# Design review: a minibinder against a polymerase beta nucleotidyltransferase domain-containing protein

Target sequence: MRALRRVDLECREEIYQKIAIYVERLTRVWKPQAVLLFGSFARDDVHEGSDVDIAVIADFREPFLDRIRRLLDLNEGLSLPLEPVGYTPEEFRTMWRVGNRFVREVAAHGRVLHGDLAGVFPGRRLRGRRDDGTA

Starting binder sequence: MSKSEAERKFRKRRRQMSKILRKQAGYFPPEDFLAFLEREVREFPDMTPVARAVLLAGIKKLREKIAQ

This is the structural model for those sequences.
Amino acid sequence: MRALRRVDLECREEIYQKIAIYVERLTRVWKPQAVLLFGSFARDDVHEGSDVDIAVIADFREPFLDRIRRLLDLNEGLSLPLEPVGYTPEEFRTMWRVGNRFVREVAAHGRVLHGDLAGVFPGRRLRGRRDDGTA
Amino acid sequence: MSKSEAERKFRKRRRQMSKILRKQAGYFPPEDFLAFLEREVREFPDMTPVARAVLLAGIKKLREKIAQ
């Protein structure tokens, strides 16, 4: 049984407010196609020591490691327990095509904070429309 | 910001990066993720030689930890 006293409603509201500020900051930098929350916060399974797992899909022009560093820099003043990663749409599509576990986790339990996955997965609509079934 | 504070921020950032990379590596066959990181660092056109060397050394350390 989870001890909600350590992450009560007030703390959770404050954390989500800070996440909204964080997302606003990163959208000004990269104009991402999508930003998703995943992991324990997306599954509403939050406890002491829970990380805020965020996936950013954007047209990054820097190497993977620099994306993470810059995403962490945007946490200045917020002190969120962030664990951000950034992928380009093509990287994310390639991982999706091969059934990568990260993309499966994000798709199964992810919560969209900004944008949507429609532009990342051509021919897919998140509102019930299907592609031709070959992709 | 003092130099001592800058050093503490750098070490904290390095630890954060290491944790994130180890967690992310768990979503891939180990050699595939490491090869991706290494290829990207080698092939990135606007990276200084010093920055490239630092990143490759970090990836080498990640490889050692995953090999445990």

The site on this nucleotidyltransferase domain-containing protein combined a hydrophobic patch (Phe64, Leu65, Ile68, Leu72), an acidic cluster (Asp51, Asp53, Glu83) and a surface around Tyr87 and Phe102. The 68-residue binder laid its first helix across all three, while its second helix met target Phe64 and its third reached target Leu65.

All structures and binding outcomes here were computer predictions, not measurements. Each variant was built on the current lead, the best design up to that point, and every mutation was in the binder.

## Histidine in place of Phe36, asparagine in place of Leu55

Predicted binding improved over the starting design. In helix 2, His36 gave up the contact Phe36 had made with target Phe64. In helix 3, Asn55 stayed against target Leu65 and added a hydrogen bond to target Arg69. That bond may have helped, but neither mutation was tried alone. Both were carried forward.

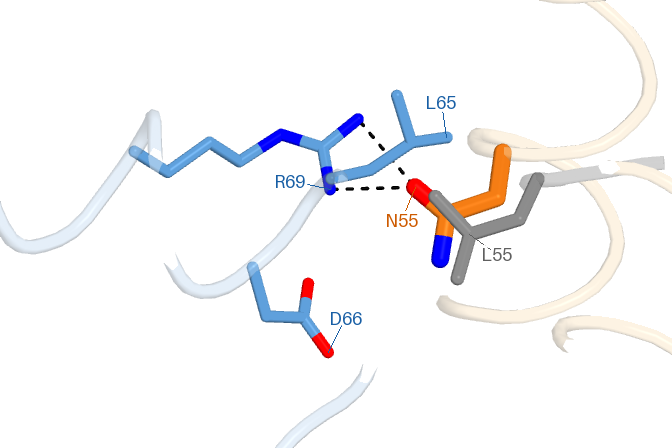
Asparagine (orange) in place of Leu55 (gray), with target Leu65, Asp66 and Arg69 in blue. Here and below, any dashes link polar atoms that lie close in one sampled model; a bond that most other predictions lack is treated as absent in the text.

## Phenylalanine in place of Tyr27

This mutation left the binder neither appreciably tighter nor looser in prediction. Phe27, at the end of helix 1, kept the backbone hydrogen bond to target Asn100 and the packing against target Arg101 and Phe102, and also touched target Glu105. The tyrosine hydroxyl therefore seemed dispensable, though the current lead retained it.

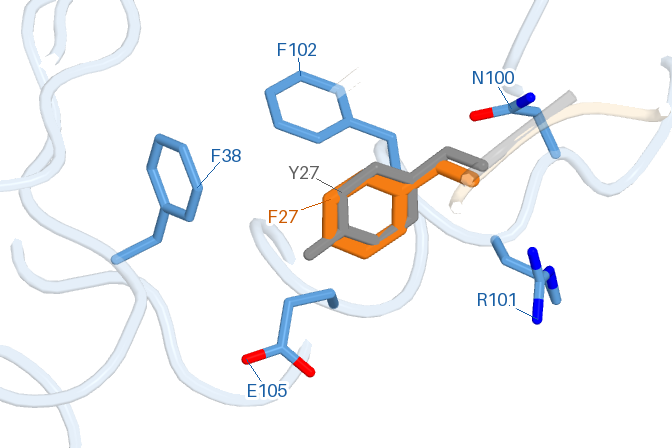
Phenylalanine in place of Tyr27, with target Asn100, Arg101, Phe102 and Glu105.

## Tyrosine in place of Leu21, glutamine in place of Asn55

The variant was predicted to perform far worse than the current lead and was dropped. Leu21, in helix 1, had rested on target Phe64 and Leu65, and Asn55 had met target Leu65 and Arg69. No reliable complex emerged, so new contacts could not be read. A bulky, hydroxyl-bearing ring may have fitted the hydrophobic patch poorly, although Gln55 could have contributed.

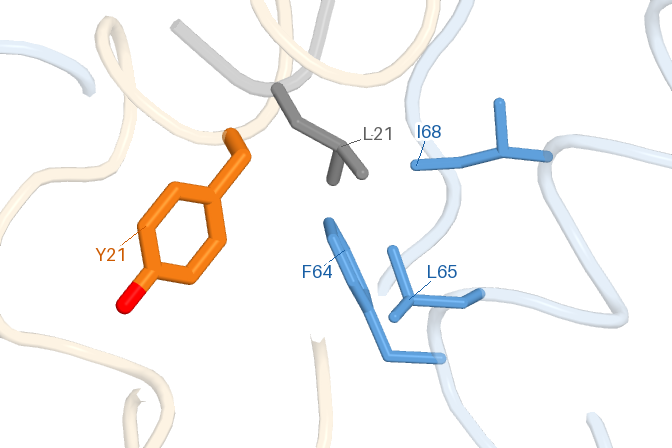
Tyrosine in place of Leu21, with target Phe64, Leu65 and Ile68.

## Arginine in place of His36, serine in place of Thr48

Introducing this pair raised predicted binding, and both joined the current lead. Where His36 had lacked a lasting contact, Arg36 lay against target Phe64 and formed a salt bridge with target Glu91, despite the nearby positive charge of target Arg67. Arginine's long stem and charged tip plausibly suited this boundary between nonpolar and acidic surface. Binder Leu37 also reached target Leu65. Loop position 48 made no steady contact before or after, but an indirect role remained possible.

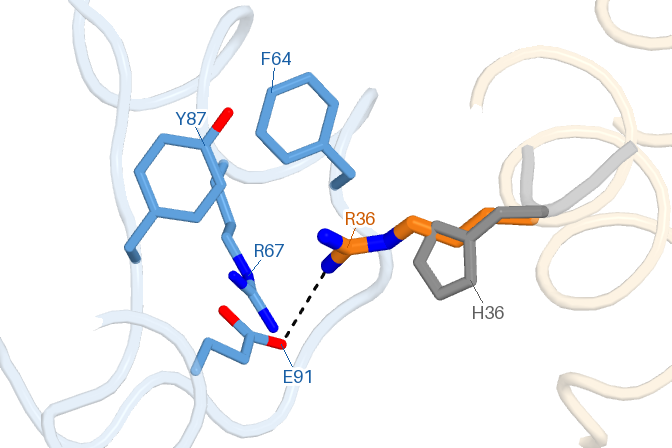
Arginine in place of His36, with target Phe64, Arg67, Tyr87 and Glu91.

## Valine in place of Phe28

Of the two designs, the current lead was by far the better predicted binder and was kept. Phe28, in the loop after helix 1, had covered target Tyr87 and Met95. Val28 only grazed target Asn100, and binder Gln24 lost its packing against target Tyr87. The short, branched side chain probably could not span the space the ring had filled.

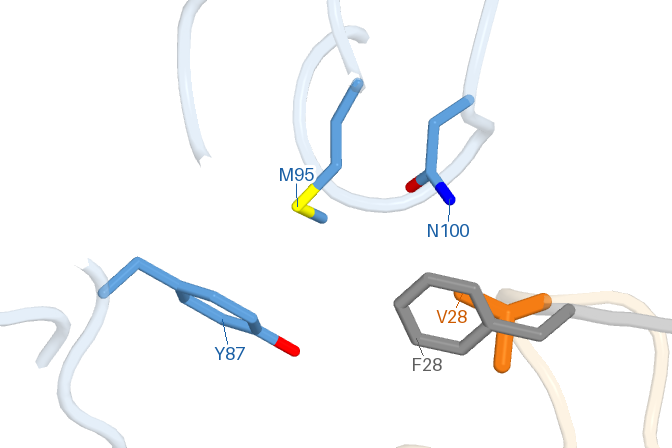
Valine in place of Phe28, with target Tyr87, Met95 and Asn100.

## Phenylalanine in place of Gln24, glutamine in place of Tyr27

Predicted affinity declined steeply, and the pair was discarded. In helix 1, Gln24 had nestled among target Val85, Tyr87 and Phe102, hydrogen-bonding to Tyr87. Tyr27 had lain over target Arg101 and Phe102 and bonded to target Asn100 and Glu105. The variant could not be placed confidently. Crowding and a lost hydrogen bond at 24, or the missing ring at 27, might each have been responsible.

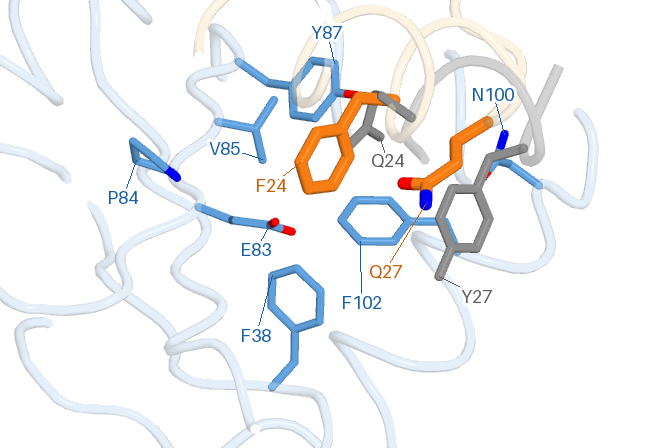
Phenylalanine in place of Gln24 and glutamine in place of Tyr27, with target Val85, Tyr87, Asn100 and Phe102.

## Tyrosine in place of Arg13, tryptophan in place of Met17

Modelled binding was impaired, so neither helix 1 mutation was kept. Tyr13 touched target Arg69, Leu72 and Asp73, but exchanged the salt bridge with Asp73 for a hydrogen bond. Trp17 met only target Arg69, whereas methionine had also reached target Leu65 and Ile68, suggesting that a flexible chain fitted better than a broad ring. Binder Lys9 gained a salt bridge to target Asp73, while binder Lys23 lost one to target Asp51.

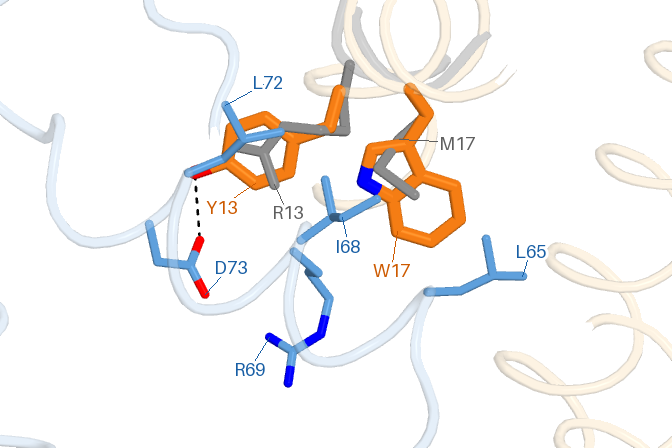
Tryptophan in place of Met17 and tyrosine in place of Arg13, with target Leu65, Ile68, Arg69, Leu72 and Asp73.

## Arginine in place of Phe28

This mutation was predicted to make a much looser binder and was rejected. No dependable pose was found to replace the one with Phe28 against target Tyr87 and Met95. Together with the valine result, this suggested that the position needed both reach and a nonpolar face, as an aromatic ring provides.

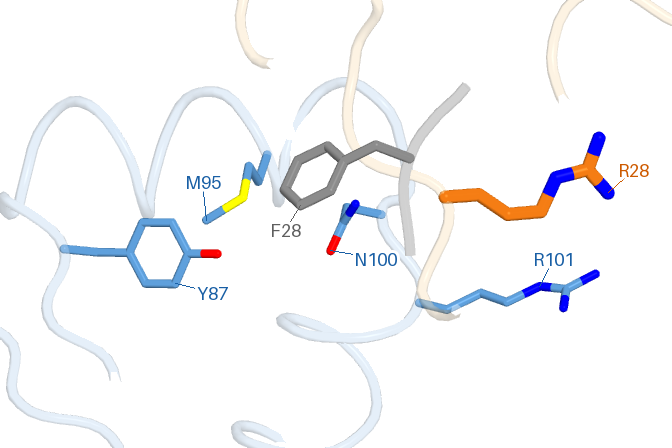
Arginine in place of Phe28, with target Tyr87, Met95, Asn100 and Arg101.

## Phenylalanine in place of Leu21

In the prediction, this variant performed far worse than the current lead, and leucine stayed. Phe21 still touched target Phe64 and Leu65, but binder Lys23, Leu37 and Asn55 lost interactions with target Asp51, Leu65 and Arg69, respectively. Losses on all three helices suggested that the larger ring disturbed how the binder sat, consistent with the earlier tyrosine variant.

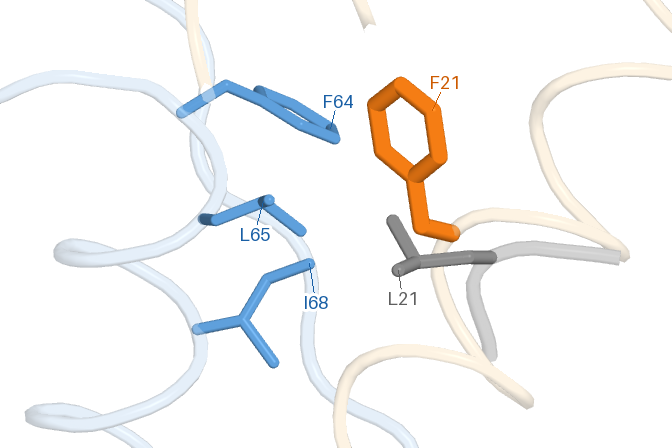
Phenylalanine in place of Leu21, with target Phe64, Leu65 and Ile68.

## Arginine in place of Ala6, alanine in place of Arg22

Introducing these mutations left predicted binding essentially intact. Neither helix 1 position engaged the target steadily before or after, and net charge was preserved, which probably explained the tolerance. The current lead stayed as it was.

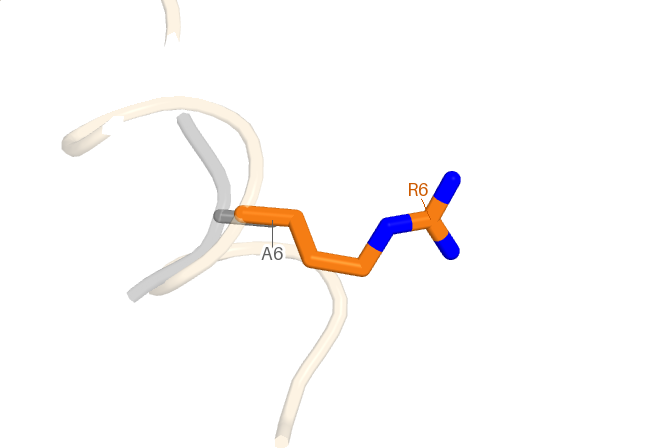
Arginine in place of Ala6, with no target residue near enough to draw.

## Methionine in place of Arg13, aspartate in place of Met17

Between this variant and the current lead, the better predicted binder was the lead, which was retained. Met13 lost arginine's contact with target Leu72 and salt bridge to target Asp73. Asp17 paired with target Arg69 but no longer covered target Leu65 and Ile68, although binder Leu21 now reached Ile68. The new salt bridge apparently did not repay the combined losses.

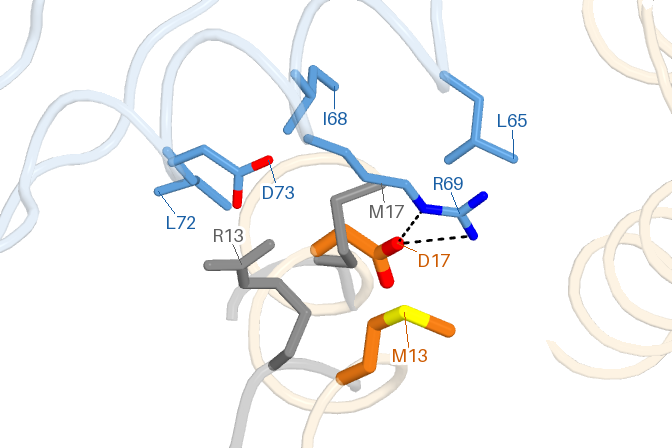
Aspartate in place of Met17 and methionine in place of Arg13, with target Leu65, Ile68, Arg69, Leu72 and Asp73.

## Aspartate in place of Glu40

Computed affinity improved, and this variant became the current lead. Asp40, in helix 2, kept the contact with target Pro63 and the hydrogen bond to the backbone of target Phe64. One carbon shorter, it no longer sat close to target Glu91, which probably eased repulsion between the acids. Binder Met47 also gained contact with target Pro63, and binder Ser48 formed backbone and side-chain hydrogen bonds to target Asp66. In exchange, binder Met17 left target Ile68, and binder Leu37 left target Phe64 and Leu65.

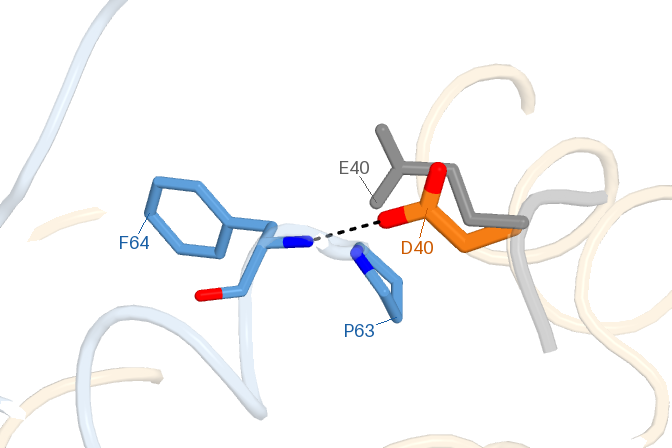
Aspartate in place of Glu40, with target Pro63 and Phe64.

## Glutamate in place of Gln16, glutamate in place of Pro29

Predicted binding was about unchanged, and neither mutation was adopted. Position 16, in helix 1, only brushed target Leu72 with either side chain, and loop position 29 had no lasting partner. The added charges seemed too peripheral to matter.

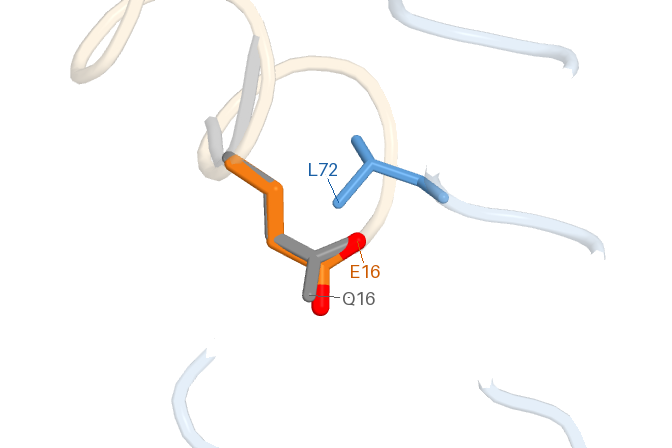
Glutamate in place of Gln16, with target Leu72.

## Glutamine in place of Met17

The mutation gave a far looser binder in the model, so methionine remained. Met17 had lain against target Leu65 and Arg69, while Gln17 bonded to the Leu65 backbone and touched target Ile68. Binder Lys9 and Arg13 gained salt bridges to target Glu76, but binder Asp40 and Ser48 lost their hydrogen bonds to target Phe64 and Asp66. Satisfying a polar amide within the hydrophobic patch may have shifted the binder away from those bonds.

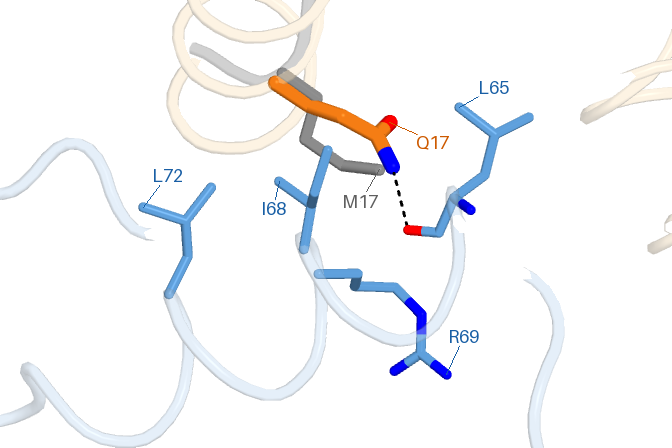
Glutamine in place of Met17, with target Leu65, Ile68, Arg69 and Leu72.

## Tryptophan in place of Phe44, glutamine in place of Val50

This variant was computed to perform much worse than the current lead and was set aside. Trp44 kept the loop's contacts with target Glu62 and Pro63 and added target Arg61. Gln50, in helix 3, lost valine's contact with target Arg69. Binder Met17 and Leu37 gained packing, but binder Gln24 left target Phe64 and binder Ser48 lost its bonds to target Asp66. Either mutation could have unsettled the loop between them.

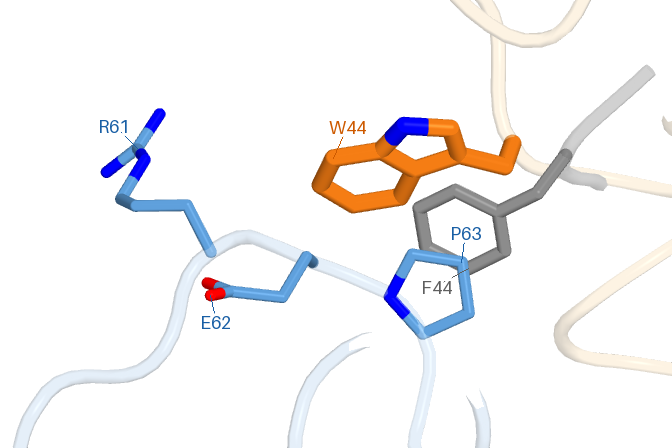
Tryptophan in place of Phe44, with target Arg61, Glu62 and Pro63.

## Glutamine in place of Gly26, phenylalanine in place of Asn55

Introducing the pair sharply lowered predicted binding, and neither was kept. Gly26, near the end of helix 1, had hydrogen-bonded through its backbone to target Arg101, which Gln26 merely skimmed. Phe55 lost asparagine's contact with target Leu65. Both sites may have had little room for larger residues, but their effects could not be separated.

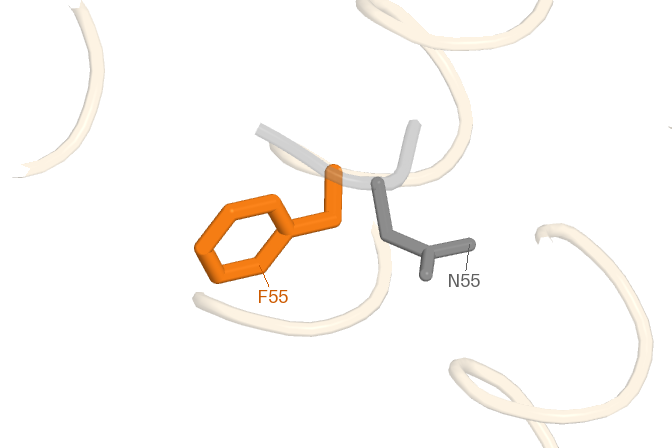
Phenylalanine in place of Asn55, with the old binder laid onto the new pose and no target residue near enough to draw.

## Valine in place of Leu21, tryptophan in place of Asp40

Of the two, the current lead was predicted to bind far better, and it stood. Val21 only grazed target Leu65 and Ile68, where leucine had rested on target Phe64 and Leu65. Trp40 lost both the contact with target Pro63 and the bond to the Phe64 backbone. Binder Gln24, Phe28 and Arg36 also lost packing. Too little bulk at 21, too much at 40, or both were plausible causes.

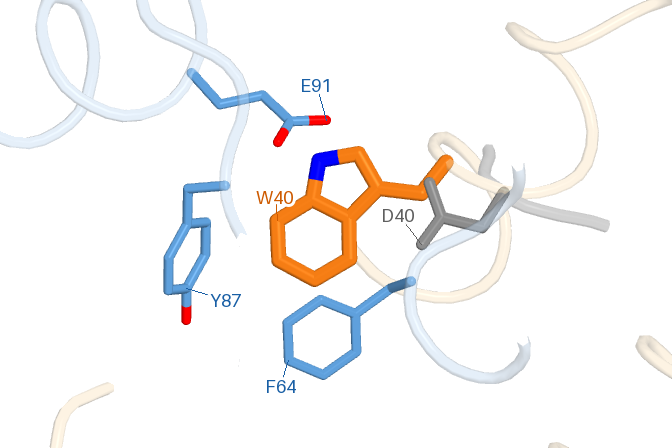
Tryptophan in place of Asp40, with target Phe64, Tyr87 and Glu91 and the old binder laid onto the new pose.

## Methionine in place of Arg36, aspartate in place of Asn55

Predicted affinity showed no real departure from the current lead, which was kept. Met36 still lay against target Phe64, shedding both the salt bridge to target Glu91 and the like-charge approach to target Arg67, changes that may have offset each other. Asp55 touched target Leu65, as the similarly sized asparagine had.

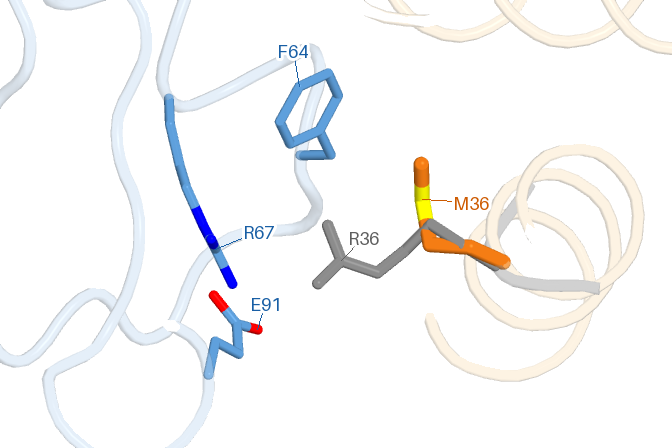
Methionine in place of Arg36, with target Phe64, Arg67 and Glu91.

## The final design

The best design overall came from the Asp40 variant and was predicted to bind far better than the start, with a confidently modelled interface. It carried arginine in place of Phe36, aspartate in place of Glu40, serine in place of Thr48 and asparagine in place of Leu55.

Final binder sequence: MSKSEAERKFRKRRRQMSKILRKQAGYFPPEDFLARLERDVREFPDMSPVARAVNLAGIKKLREKIAQ

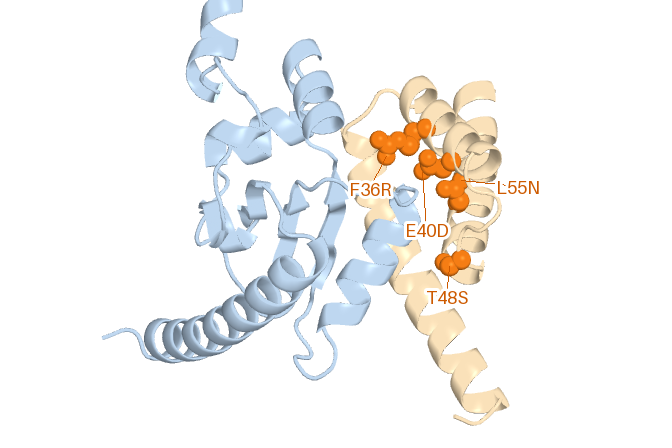
The final complex, with the target in pale blue, the binder in pale orange and the side chains that differ from the start as orange spheres.

## What the target wanted from a binder

The predictions favored closely fitted nonpolar side chains on the binder: flexible Met17 against target Leu65 and Arg69, medium-sized Leu21 against target Phe64 and Leu65, and aromatic Phe28 against target Tyr87 and Met95. Glutamine at 17, phenylalanine at 21, and valine or arginine at 28 were each very costly on their own.

Around that core, they favored a short acid at binder position 40, bonded to the target Phe64 backbone and clear of target Glu91. Either tyrosine or phenylalanine served at 27. Paired mutations suggested a long, flexible side chain at 36 and a small polar one at 55.

The best design also held binder Gln24 against target Tyr87, Gly26 against target Arg101, Ser48 against target Asp66, Arg13 against target Asp73, and Lys19 and Lys23 against the acidic cluster, though none of these was tested alone. Peripheral binder positions 6, 16, 22 and 29 tolerated charge changes. The predictions argued against adding bulky rings or polar groups to the hydrophobic core, where a contact kept or gained locally often came with losses elsewhere.